# Designing a minibinder against RecX

The target was the bacterial regulatory protein RecX, from Pseudomonadota, possibly a single domain of it.

Target sequence: MSEADKARQALYATVTRQIESNTPPAAGKAMKRLREKGYSDEQAMGLIAAALSHEMTTVMKSGTTYNAARYAKSLDRLPKLPWSKA

Starting binder, 75 residues: SNDEEMYEKAVDLVERLVEIVENNVEKFDEESLAFFIDVAEFLYEVLKSYKDEEHVEKLEKALKILEKYYKKKKQ

A model of the two together, with the target as the first chain:
């Protein structure tokens, strides 16, 4: 398994912990909503992981503090990705 | 290579995380603490896969601090 694959698996594990702990609540809501829309578990996981990765990058590169409302909004907009305005 | 670039990015993120925690942890609300614990745990697994003991140790220290403050906020 490549190192990139290991990083992706670690990211998926983080998403799983957020959903299982309901912290933030928007993560579990997004998984449930995406499943109801017909996305597979793998597709929904990938979309939520993309939102998480985007938020991590935003916080760390910009030096901004974590914004729980921004992250929740990104999750609520899925399957629209956070860099998309459509 | 992609692995070398990924490693360099992960190290940079660890250094940024450690700085953020050291300078700000007392001011974090519960939601921020939970998020930064998630980030630290993610980076821990990544740097552990590269066998970077120095940065794994830094992450373990940051996690202990974050978890201490998180327990205080949850009481």

The site was mostly helical. One stretch of the target ran from E3 through A7, A10, L11 and T14 to R17 and Q18. Another presented E55, M56, V59 and M60, with Y66 and A68 beyond. The binder laid its second helix across both, while its first helix reached target E3 and M60.

Nothing was tested at the bench, so all structures and binding outcomes here are computed predictions. At each step a script made one or two swaps in the reference, the leading design at that point, which initially was the starting binder.

## The rim and the nonpolar centre

The first step paired D3I with Y70F. Binder D3 lay against target E3, while Y70, in the third helix, had no lasting contact with RecX. The result was a far poorer predicted binder. Neither new residue engaged the target. Removing an acid from beside another acid might have seemed helpful, and the contacts did not explain so large a drop.

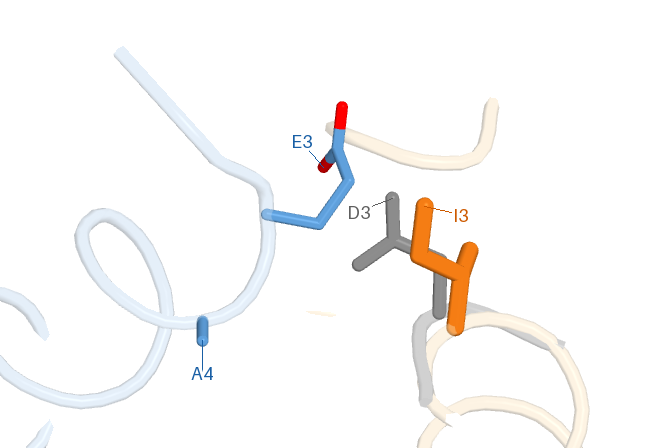
D3I near target E3 and A4, with the old side chain gray, the new one orange and target residues blue. Dashes in these pictures mark polar contacts in a single prediction; only those that persist from model to model count as bonds in the text.

Next came R16Y and F42Q. Binder R16 rested on target M60 and hydrogen-bonded to its backbone, and F42 covered target A10, L11 and M56. This variant was a much poorer predicted binder, and the model could not place it reliably. A polar amide probably suited that greasy patch badly, though losing the arginine may also have mattered.

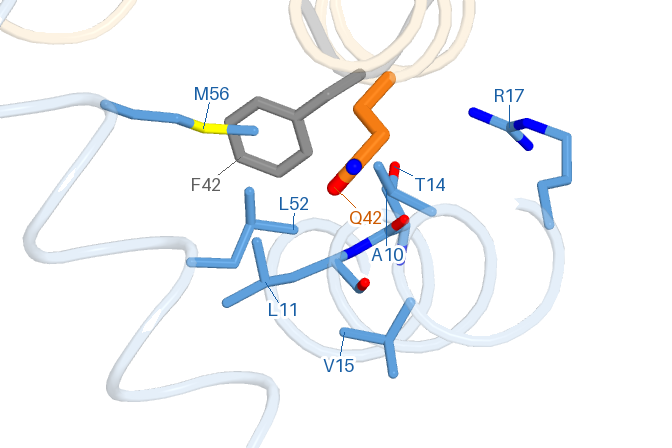
F42Q near target A10, L11 and M56, with the variant laid onto the earlier design's pose.

L13A and F36I changed two binder residues that met target M60, with F36 also reaching V59 and Y66. Together they gave a far poorer predicted binder. Both smaller side chains only grazed the target, and binder F35 traded target V59 for Y71. Thinner nonpolar cover around M60 was a likely cause.

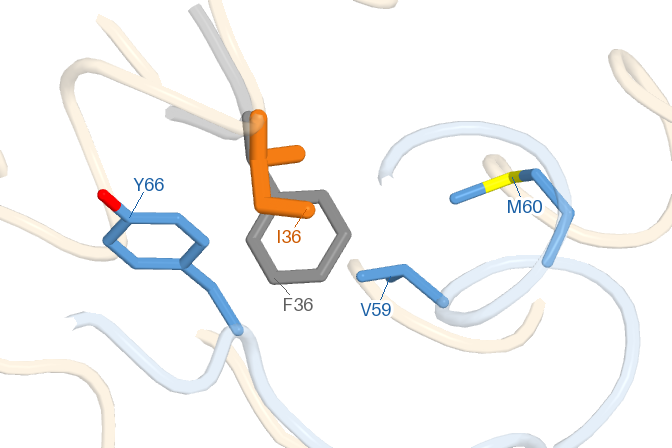
F36I beside target V59, M60 and Y66.

## Along the second helix

The next step combined D38N and S49Y. Binder D38 sat against target T14 and hydrogen-bonded to Q18, while S49 bonded to target E3 and touched K6. The design was a much poorer predicted binder. Yet N38 kept the aspartate's contacts, and Y49 hydrogen-bonded to both E3 and K6. The lost charge at 38, or binder D3 now lying close to the like-charged target E3, may have outweighed the extra bond.

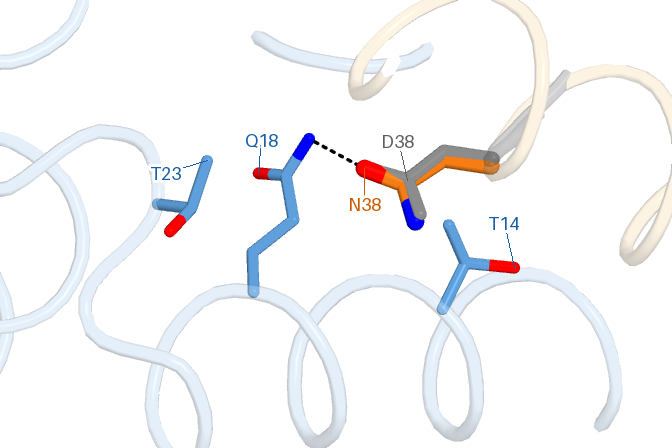
D38N with target T14, Q18 and T23.

D38Y and V46F put rings in place of that same aspartate and of a binder valine that faced target A7. A far poorer predicted binder resulted, with no trustworthy position on the target. Crowding was plausible, since alanine lets a partner helix approach closely, but neither swap could be blamed separately.

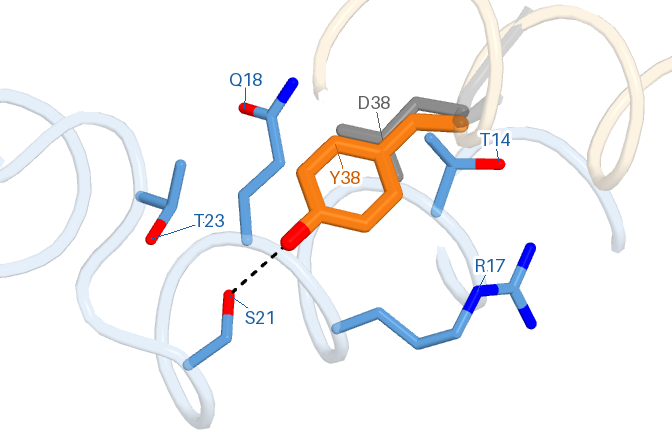
D38Y near target T14, R17, Q18 and S21.

V39N altered a binder residue nestled against target M56 and M60. On its own it made a far poorer predicted binder, whose docking was uncertain. Asparagine is close to valine in size, so polarity was the likely problem: methionine side chains offer an amide little in return for the water it sheds.

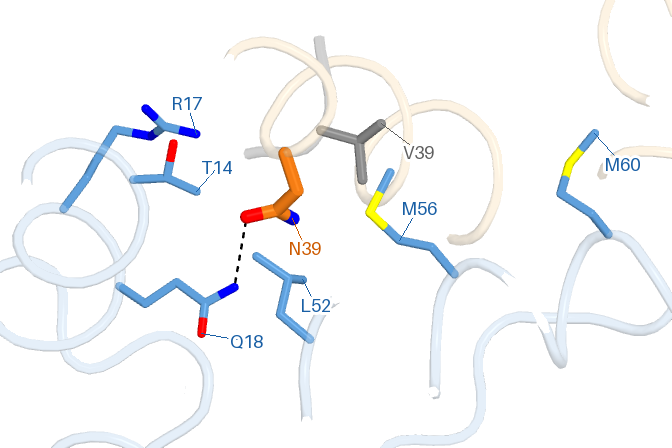
V39N near target M56 and M60.

A34G removed the methyl group of a binder residue that only brushed target T23. This too was a much poorer predicted binder. G34 made no persistent contact, but so slight a touch hardly accounted for the loss. Glycine's flexibility may have weakened the main binding helix.

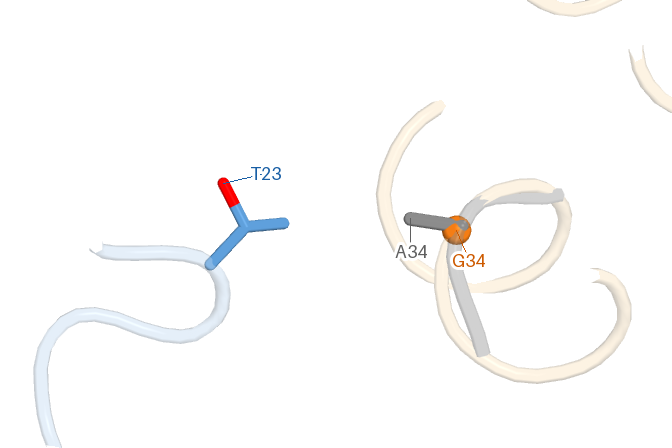
A34G opposite target T23.

F42V returned to the binder ring covering target A10, L11 and M56. The variant was a far poorer predicted binder. Valine still reached all three, while binder E45 gained target A10 and binder E31 lost target A68. The smaller side chain probably filled the space less fully, suggesting that nonpolar character alone was insufficient here.

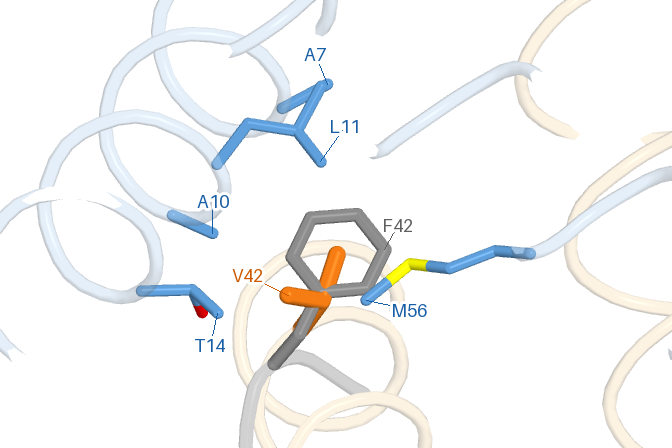
F42V facing target A10, L11 and M56.

## The polar flank

Y50Q replaced a binder ring that leaned on target E3. It yielded a poorer predicted binder. Glutamine formed a hydrogen bond to E3, but an exposed bond competes with water and may have been worth less than the ring's broad contact.

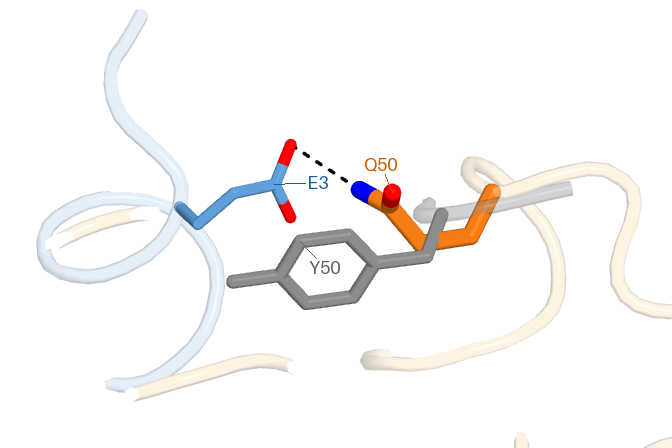
Y50Q beside target E3.

L17M and D38L followed. Binder L17 touched target M60, and D38 met target T14 and Q18. The pair produced a much poorer predicted binder. M17 still reached M60, and L38 lay against T14 and Q18 without a hydrogen bond. Binder E31 gained target Y66, but binder F36 lost it, binder R16 lost its backbone bond, and the salt bridge from binder E41 to target R17 disappeared. These polar losses may have contributed.

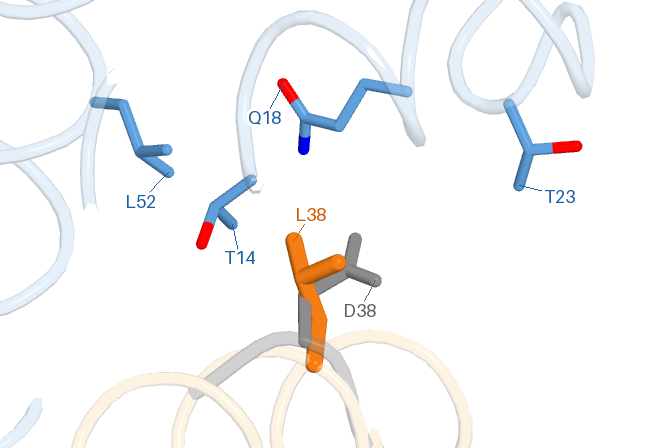
D38L near target T14 and Q18.

E41A and Y50N changed the binder's salt-bridge partner for target R17 and its ring against target E3. The outcome was a poorer predicted binder. A41 scarcely reached R17, and N50 no longer held the target. Because replacing Y50 alone had also hurt, the value of the salt bridge remained unclear.

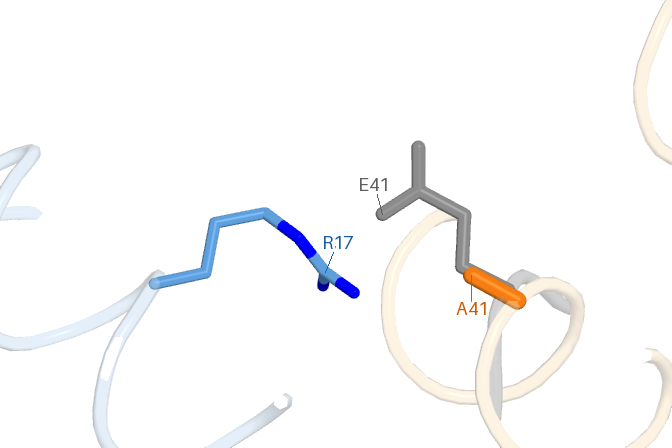
E41A opposite target R17.

## Behind the interface and across it

V14A shortened a residue in the binder's first helix that had no regular contact with the target. It gave a better predicted binder and became the reference. A14 also stayed clear of RecX, and three contacts faded: binder D3 against target E3, R16's bond to target M60, and F36 against target Y66. These losses did not explain the gain. Alanine favors helices and may have helped the binder's own fold.

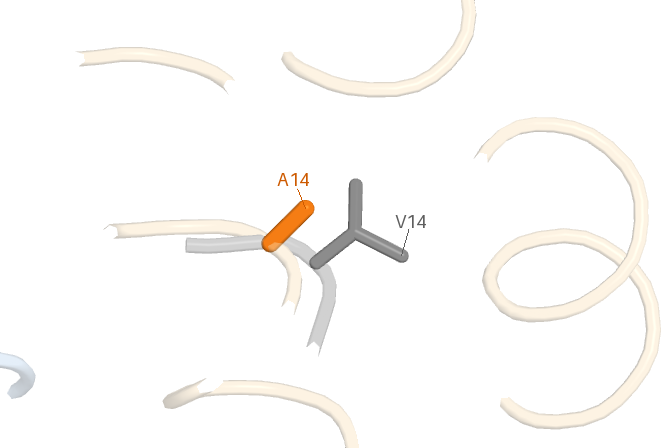
V14A, with no target residue close enough to be drawn.

F35Y added a hydroxyl to a binder ring now surrounded by target L52, E55, M56, V59 and Y66. This was a far poorer predicted binder than the new reference. Tyrosine kept E55 and Y66 and bonded to the M56 backbone, but lost the nonpolar contacts with L52, M56 and V59. Binder F36 also shifted from target M60 to Y66. Accommodating the hydroxyl probably disturbed the central fit.

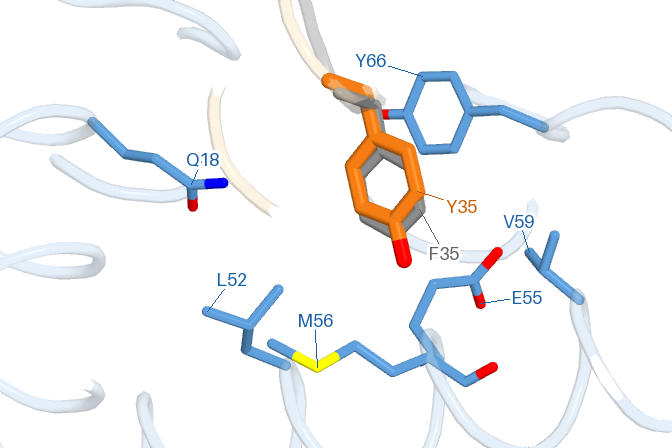
F35Y among target L52, E55, M56, V59 and Y66.

D3N was then paired with D38Y. Binder D3 now hydrogen-bonded to the backbone of target A4, and D38 still met target T14 and Q18. The combination was a poorer predicted binder. N3 only skimmed E3 and A4, while Y38 lay against target R17 and Q18 and bonded to S21. Binder R16 regained its backbone bond, and binder S49 lost its bond to E3. The new contacts apparently failed to repay those given up.

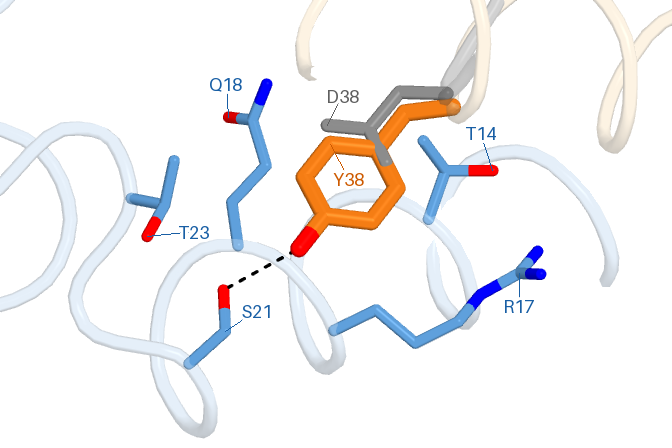
D38Y near target R17, Q18 and S21.

## The two ends of the site and the methionine patch

E31A trimmed a binder residue that touched target A68. The design was an equally good predicted binder, or nearly so, and the reference stayed. A31 made only glancing contact with target Y66 and A68, while binder D3 again touched target E3 and binder R16 bonded to M60. The glutamate seemed to contribute little.

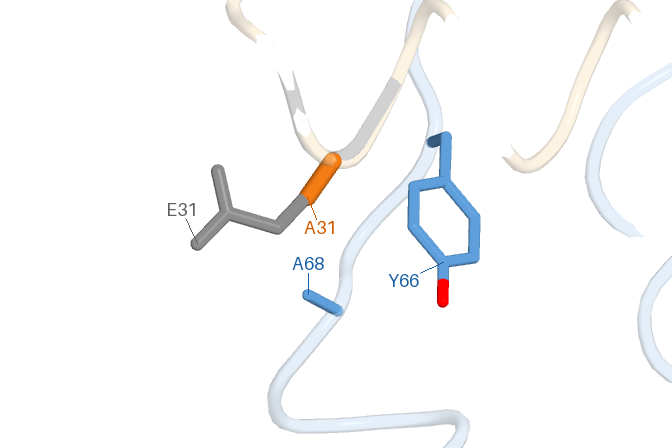
E31A beside target Y66 and A68.

V39A and S49I came together. In the reference, binder V39 touched target M56, and S49 hydrogen-bonded to target E3. The result was a better predicted binder, and both swaps were carried forward. A39 kept M56, and I49 lay along target E3 and K6, whose side chains have nonpolar stems. Binder F35 gained target Y71 and binder Y50 bonded to the A4 backbone, although binder D3 sat near the like charge of E3. A small nonpolar residue at 39 may have let the helix settle while isoleucine added surface, but neither swap was tested alone.

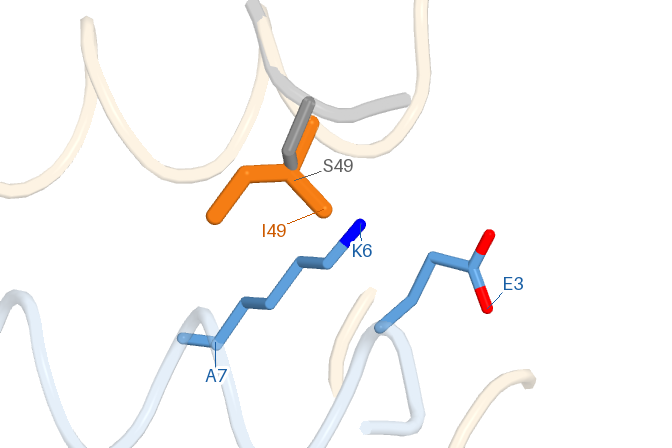
S49I with target E3, K6 and A7.

F28M was combined with E31A. Binder F28, in a loop, just reached target T65, and E31 rested on target Y66 and A68. The variant was neither a clearly better nor a poorer predicted binder, and was not kept. M28 had no stable contact and A31 only faint ones, which suggested a tolerant edge.

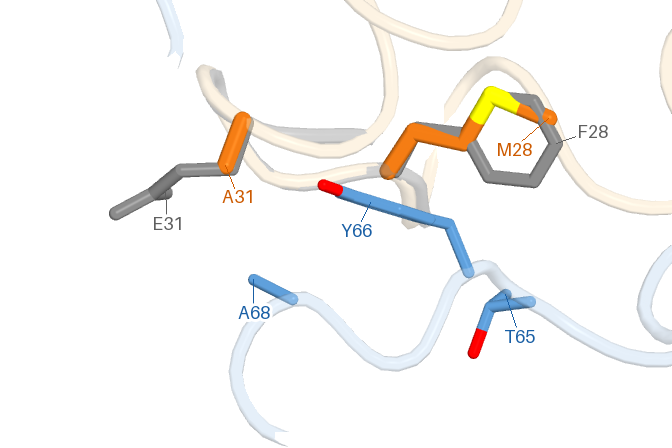
E31A and F28M near target T65, Y66 and A68.

## The whole interface

The overall best design carried V14A, V39A and S49I. It was a far better predicted binder than the starting design, with a confidently modelled interface.

Final sequence: SNDEEMYEKAVDLAERLVEIVENNVEKFDEESLAFFIDAAEFLYEVLKIYKDEEHVEKLEKALKILEKYYKKKKQ

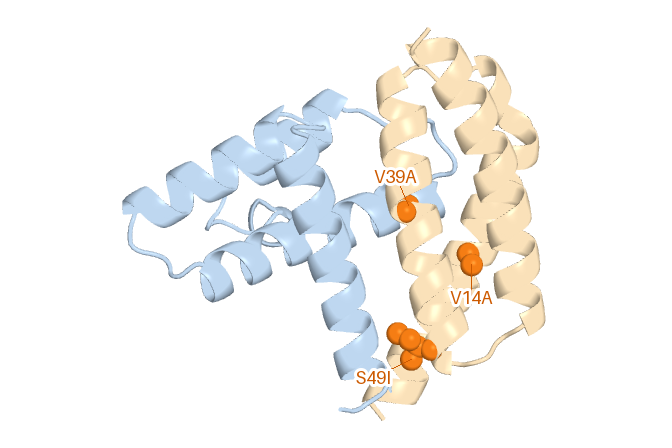
The final complex, with the target pale blue, the binder pale orange and side chains that differ from the start as orange spheres.

The predictions favored a nonpolar centre, with phenylalanine at binder 35 against target L52, M56, V59 and Y66, and at binder 42 over target A10, L11 and M56. Binder 39 suited a small nonpolar side chain. Binder L13 and F36 appeared worth keeping around target M60, though they were only changed together.

On the flank, the final model placed binder D38 and E41 in salt bridges with target R17, with D38 also bonded to target Q18. Every design that replaced D38 fared worse, always with a second swap present. Near target E3 and K6, the predictions favored tyrosine at binder 50 and, alongside A39, isoleucine at 49. Alanine was preferred to valine at binder 14, away from the target, while binder 28 and 31 tolerated change.

The predictions argued against polar groups at binder 35 and 39, a smaller side chain at 42, and glycine at 34. New hydrogen bonds did not make up for lost nonpolar contact.